How can a small protein grip a surface where oily and charged groups lie side by side? This site on a phosphohydrolase from Paracoccaceae mixes aromatic and aliphatic side chains with acids, bases and exposed loop backbone. A binder has to cover the nonpolar parts without leaving polar groups cut off from both water and a partner.

The target sequence: MYKPCVAILKAGGFDKAFLYERSHVGHLASTYQYLDNWGCDEETKIAGLMHSVIDPKSGYDNEILDLSTMDETVVPKRAKALIIGYYCLERSEAGYPVEAGEFAYDGRRISLSQEDIRSIADIAVADRIDQVDWCWEKHDIAPTADVMVFLESSKHWAALASGPANSAFETTLSSVRETA

Our starting point, a helical minibinder of 67 residues: MLSAKETEEEMKKIVKEVVKEYKDSLSNKEILSKAIEINIEFVEKESKDKELEAILLTLIIFKKITS

All structures and binding outcomes here are computed predictions, so experiments might tell a different story. Each design makes one edit to the running best, which at first is the starting binder.

Problem: K63, on the binder's third helix, hydrogen-bonds to the backbone of target H139 and D140 and rests against I141. What happens to affinity with K63A?

Solution: Predicted affinity holds roughly steady, and the running best stands. Alanine keeps the contact with target I141 but loses both hydrogen bonds. Those bonds probably add little, since water can satisfy an exposed loop too.

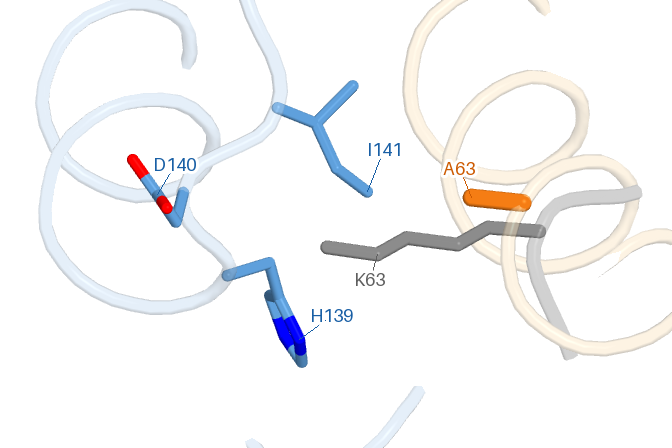
The K63A edit beside target H139, D140 and I141, with the old side chain in gray, the new one in orange and target residues in blue. Throughout, dashed lines are the polar contacts of just the one model drawn; the description keeps to bonds found in a majority of the models.

Problem: Binder E51, on the same helix, lies against target F150. Would you expect E51D to destabilise the complex?

Solution: No, modelled stability stays about the same, and the edit is not kept. The shorter acid still reaches F150, which may be why little changes. Elsewhere, binder K64 meets target Y20, while binder E46 loses a hydrogen bond to target K57.

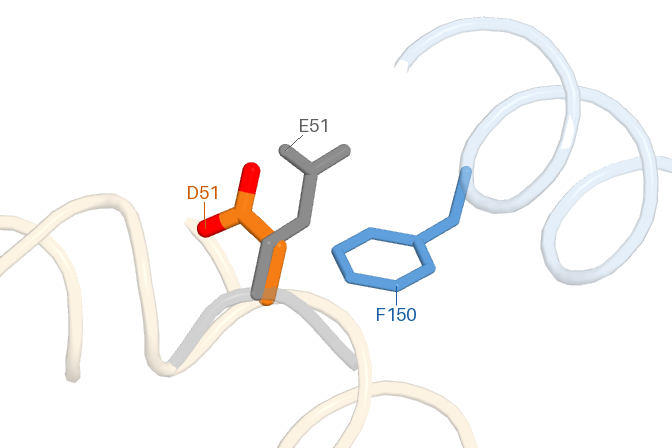
The E51D edit beside target F150.

Problem: E46 sits in a binder loop and hydrogen-bonds through its backbone to target K57. Is E46R worth pursuing for binding?

Solution: Not for binding, which is predicted to be essentially unchanged, so glutamate stays. Arginine only grazes K57, and binder A4 loses contact with target Y60. In this pose, the side chain at 46 seems to have little to do.

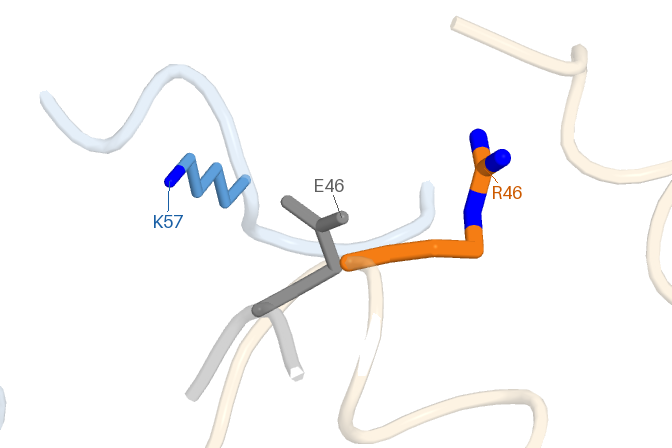
The E46R edit with target K57.

Problem: Binder I55, in the third helix, leans on target D146. What happens to affinity when I55L is introduced?

Solution: Predicted affinity falls, and we keep isoleucine. The variant cannot be placed reliably on the target, so we have no new contacts to read. As the two residues are isomers, the preference probably reflects where the side chain branches.

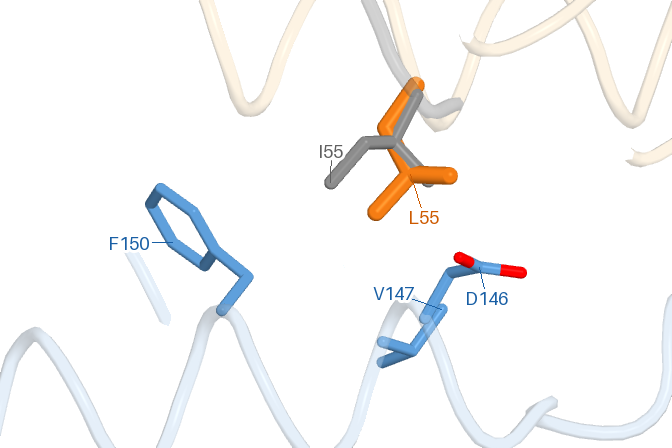
The I55L edit among target D146, V147 and F150.

Problem: Next along the binder helix, L56 nestles against target Q131 and C135. Would you expect L56T to destabilise the complex?

Solution: Yes, the complex is predicted to be less stable, and leucine stays. No dependable bound arrangement emerges. Threonine is shorter, more polar and less suited to a helix, so it plausibly covers this stretch of the target less well.

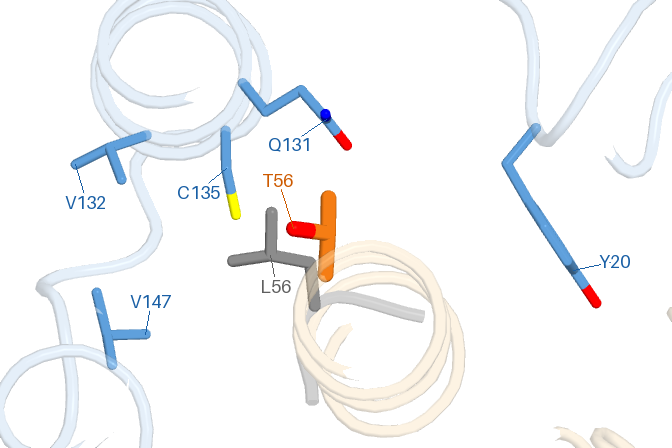
The L56T edit with target Y20, Q131, V132, C135 and V147.

Problem: Binder K48, at the start of the third helix, only brushes target E93. Is K48R worth pursuing?

Solution: Yes, it is predicted to bind better and becomes the running best. Arginine hydrogen-bonds to the backbone of target G59, perhaps because its broad guanidinium group offers more ways to reach a carbonyl. Other contacts shift too, so that bond may not be the whole explanation: binder K64 gains target Y20, while binder A4, E46 and S47 lose interactions with target Y60, K57 and R91, respectively.

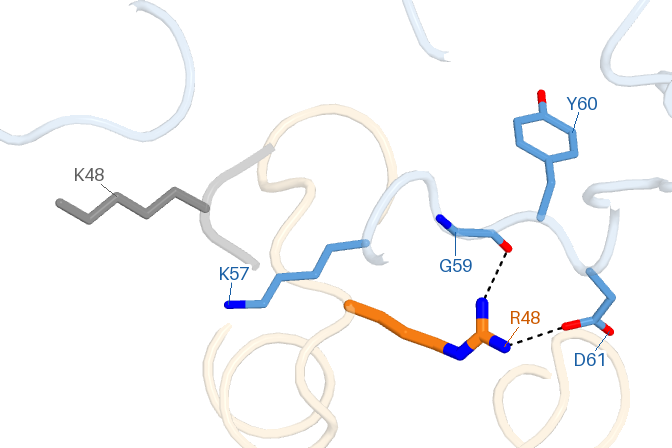
The K48R edit near target K57, G59, Y60 and D61.

Problem: Binder L52, in the third helix, sits among target R128, Q131, V132 and F150. What does L52Y do to affinity?

Solution: Predicted affinity falls sharply, and the edit is dropped. There is no trustworthy structure for this complex, but a reasonable inference is that tyrosine's ring and hydroxyl do not fit the space leucine occupies.

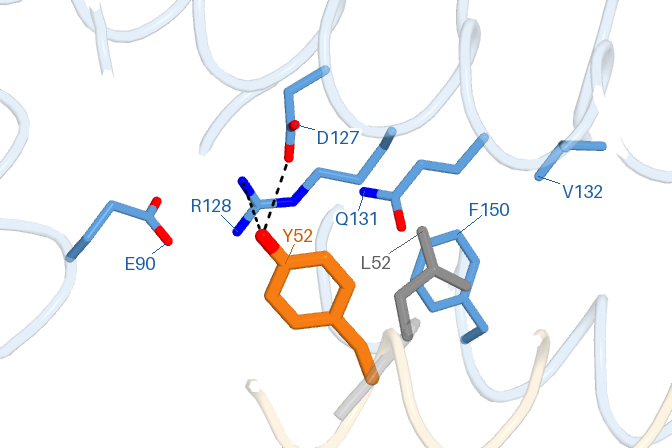
The L52Y edit among target E90, D127, R128, Q131, V132 and F150.

Problem: In the running best, binder loop residue S47 rests against target K57. Would you expect S47I to destabilise the complex?

Solution: Yes, computed stability drops, so serine remains. Isoleucine merely skims target K57 and G59, although binder K12 picks up target Y20. A bulky, branched side chain may suit this loop poorly while burying little in return.

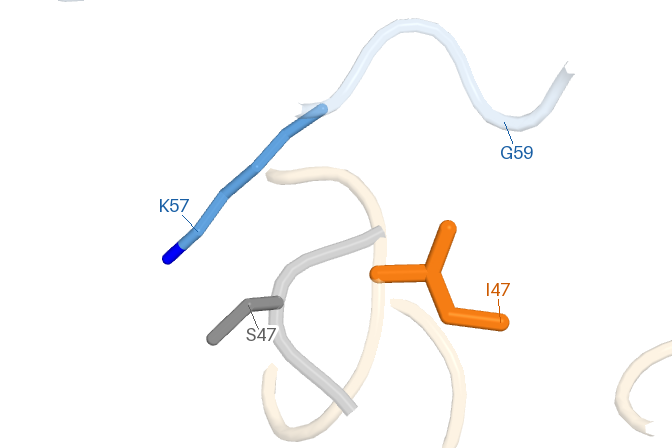
The S47I edit with target K57 and G59.

Problem: E8, on the binder's first helix, now lies against target Y20. Is the charge reversal E8K worth pursuing?

Solution: No, it is predicted to bind far worse and is set aside. Its position on the target is uncertain, and the old contact alone does not explain so large a loss. Lysine might upset the charge balance among the binder's own nearby lysines.

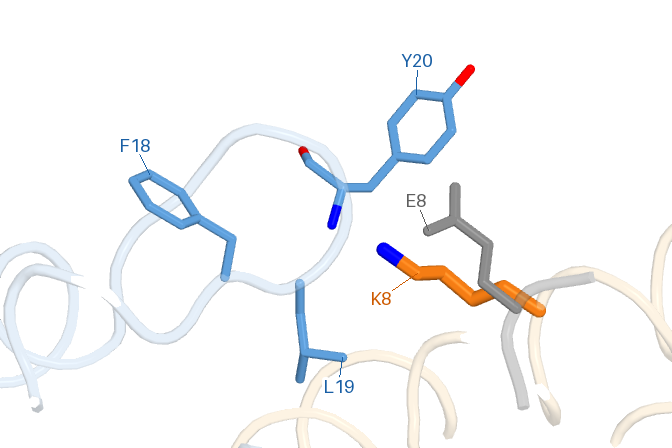
The E8K edit beside target F18, L19 and Y20.

Problem: Return to binder L52, surrounded by target R128, Q131, V132 and F150. What happens to affinity with L52N?

Solution: Predicted affinity drops steeply, and leucine stays. No reliable binding mode appears. Asparagine is close to leucine in shape, but burying its amide against valine and phenylalanine would probably cost hydrogen bonds to water without replacing them.

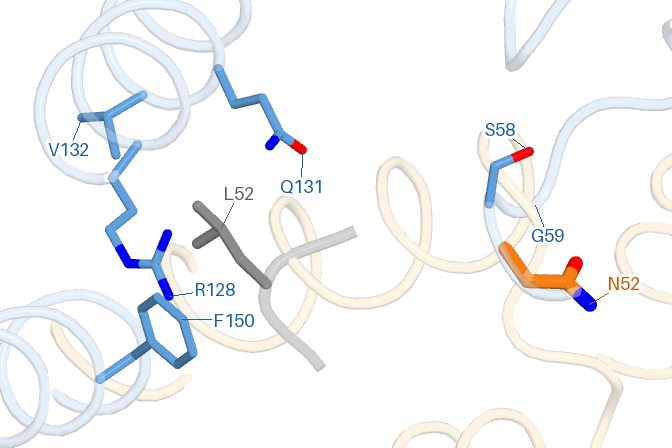
The L52N edit with target S58, G59, R128, Q131, V132 and F150.

Problem: Suppose binder L52 gives way to another aliphatic residue among those same four neighbours. Would you expect L52V to destabilise the complex?

Solution: Yes, the predicted loss is large, and the running best is unchanged. Again the binder cannot be placed with confidence, and valine may simply be too short. Together, the three replacements suggest that this pocket selects for size and shape as well as nonpolar character.

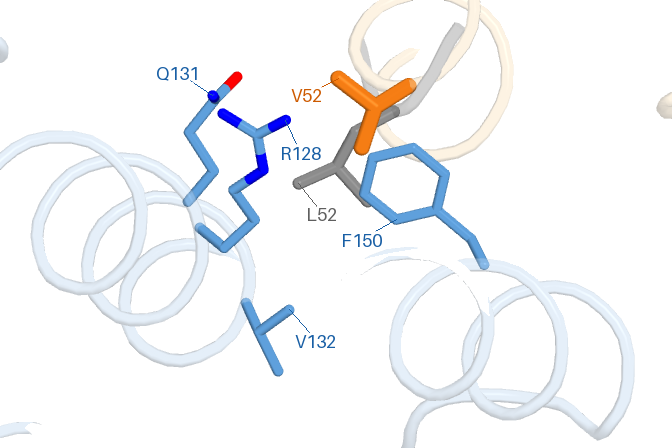
The L52V edit among target R128, Q131, V132 and F150.

Problem: Binder E53, in the third helix, touches target L19. Is E53Q worth pursuing for binding?

Solution: Yes, predicted binding improves, and K48R+E53Q becomes the running best. Glutamine keeps the L19 contact and hydrogen-bonds to the backbone of target S58. The likely advantage is that an amide can donate a hydrogen bond and is easier to bury than a carboxylate. Binder A4, K5 and L56 also gain interactions with target Y60, D61 and Y20, respectively, while binder E8 and K64 leave Y20 and binder I60 leaves target C135.

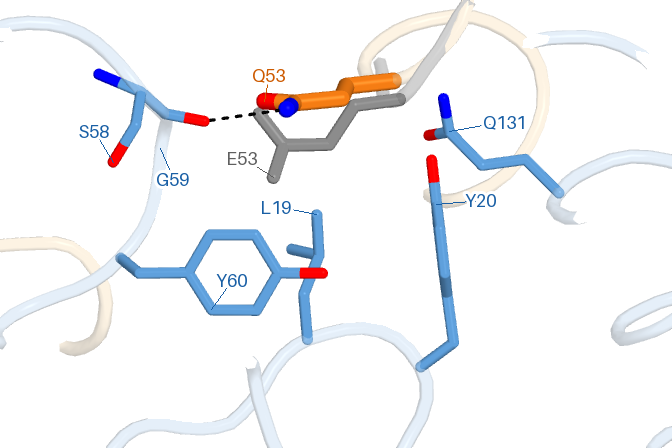
The E53Q edit near target L19, Y20, S58, G59, Y60 and Q131.

Problem: Binder loop residue E46 now lies against target K57 and forms salt bridges with both K57 and R91. What happens to affinity when E46R is introduced here?

Solution: Predicted affinity falls a long way, so glutamate is retained. The variant has no dependable pose, but arginine presumably turns two attractions into repulsions. The same edit is neutral in the starting binder, which lacks these salt bridges, so an edit has to be judged in its current surroundings.

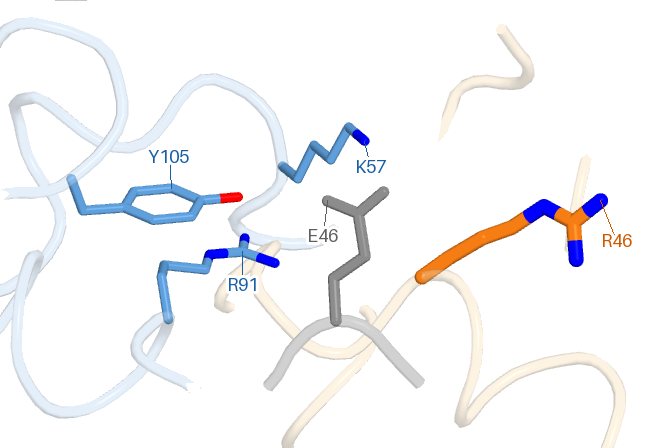
The E46R edit with target K57, R91 and Y105.

Problem: Further along the third helix, binder L59 contacts target I141 and T144. Would you expect L59M to destabilise the complex?

Solution: No, the complex is predicted to be more stable, and L59M joins the running best. Methionine keeps both contacts and adds target V147, suggesting that its longer, flexible chain fills this patch more fully. Elsewhere, binder S33 hydrogen-bonds to target D146 and binder I60 regains target C135, while binder K63 loses a salt bridge to target D140.

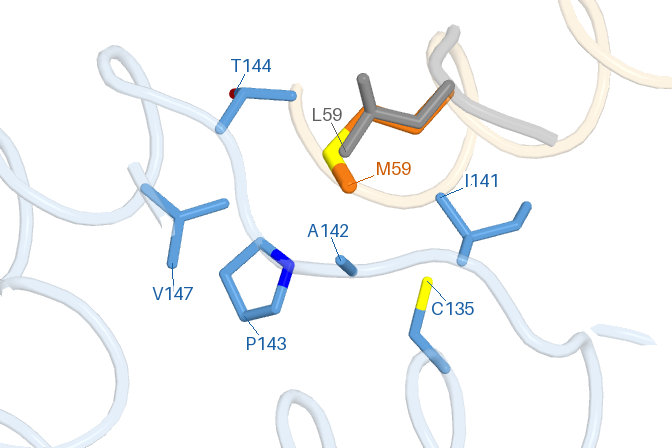
The L59M edit among target C135, I141, A142, P143, T144 and V147.

Problem: Binder E46 still pairs with target K57 and R91, and now hydrogen-bonds to Y105 while sitting near the like charge of D55. Is E46F worth pursuing?

Solution: No, it is predicted to bind worse and is not kept. Phenylalanine finds no lasting contact with the target, and binder S47 loses touch with target E90. The acid's favourable partners apparently outweigh any repulsion from D55.

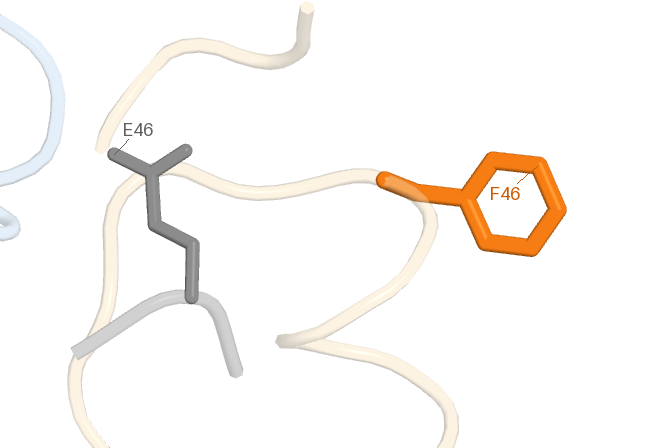
The E46F edit in the binder's loop.

Problem: A4, on the binder's first helix, touches target Y60 and D61, and its backbone hydrogen-bonds to D61. What happens to affinity with A4R?

Solution: Predicted affinity stays about level, so alanine remains. Arginine keeps the bond to D61, shifts its packing to target L19 and G59, and hydrogen-bonds to the G59 backbone. Binder K63 recovers its salt bridge with target D140, while binder I60 loses target C135. The gains and losses seem to cancel.

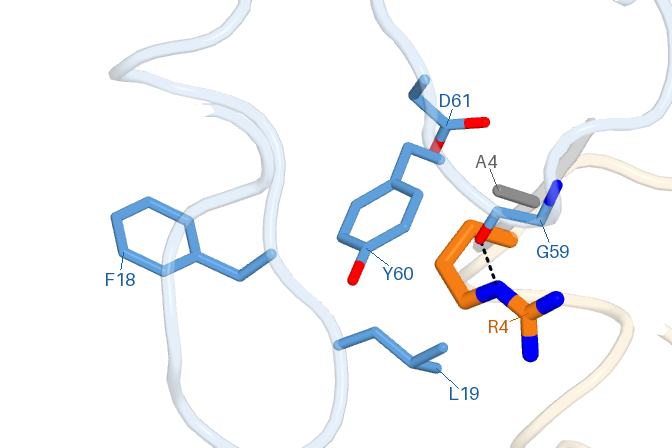
The A4R edit near target F18, L19, G59, Y60 and D61.

The best design overall is K48R+E53Q+L59M, which has a confidently modelled interface and is predicted to bind far better than the start.

Its sequence: MLSAKETEEEMKKIVKEVVKEYKDSLSNKEILSKAIEINIEFVEKESRDKELQAILLTMIIFKKITS

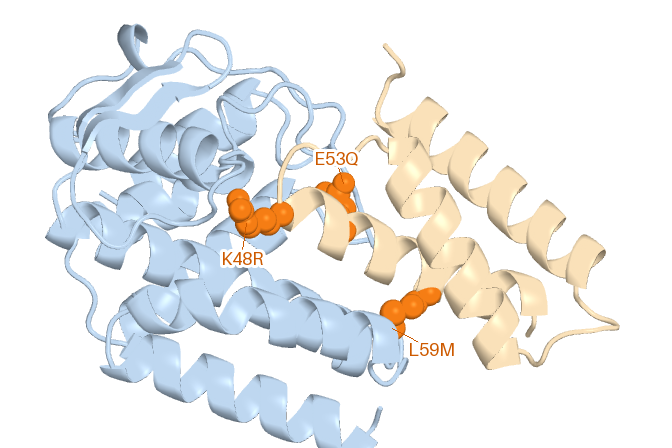
The whole final complex, with the target in pale blue, the binder in pale orange and the side chains changed by K48R+E53Q+L59M as orange spheres.

So what does this target want from a binder? The predictions favour a helix with a closely fitted nonpolar face. That means leucine at binder position 52, among target R128, Q131, V132 and F150, with isoleucine at 55, leucine at 56 and methionine at 59 reaching towards target V147. Binder L57 and I60 extend that face over target Y20, although no edit tests them.

Around this core, the predictions favour hydrogen-bond donors that can reach the target's backbone: glutamine at binder position 53 for target S58, and arginine at 48, whose partners in the final complex are target L89 and S92. In the binder's loop they favour serine over isoleucine at 47, and an acid at 46 once it pairs with target K57 and R91.

The changes to avoid, by the same predictions, are a bulkier, shorter or polar residue at binder position 52, leucine at 55, threonine at 56, lysine at 8 and loss of the paired acid at 46. Binder positions 4, 51 and 63 tolerate the edits tried, which suggests that gaining or losing a hydrogen bond at the rim can matter less than the fit of the core.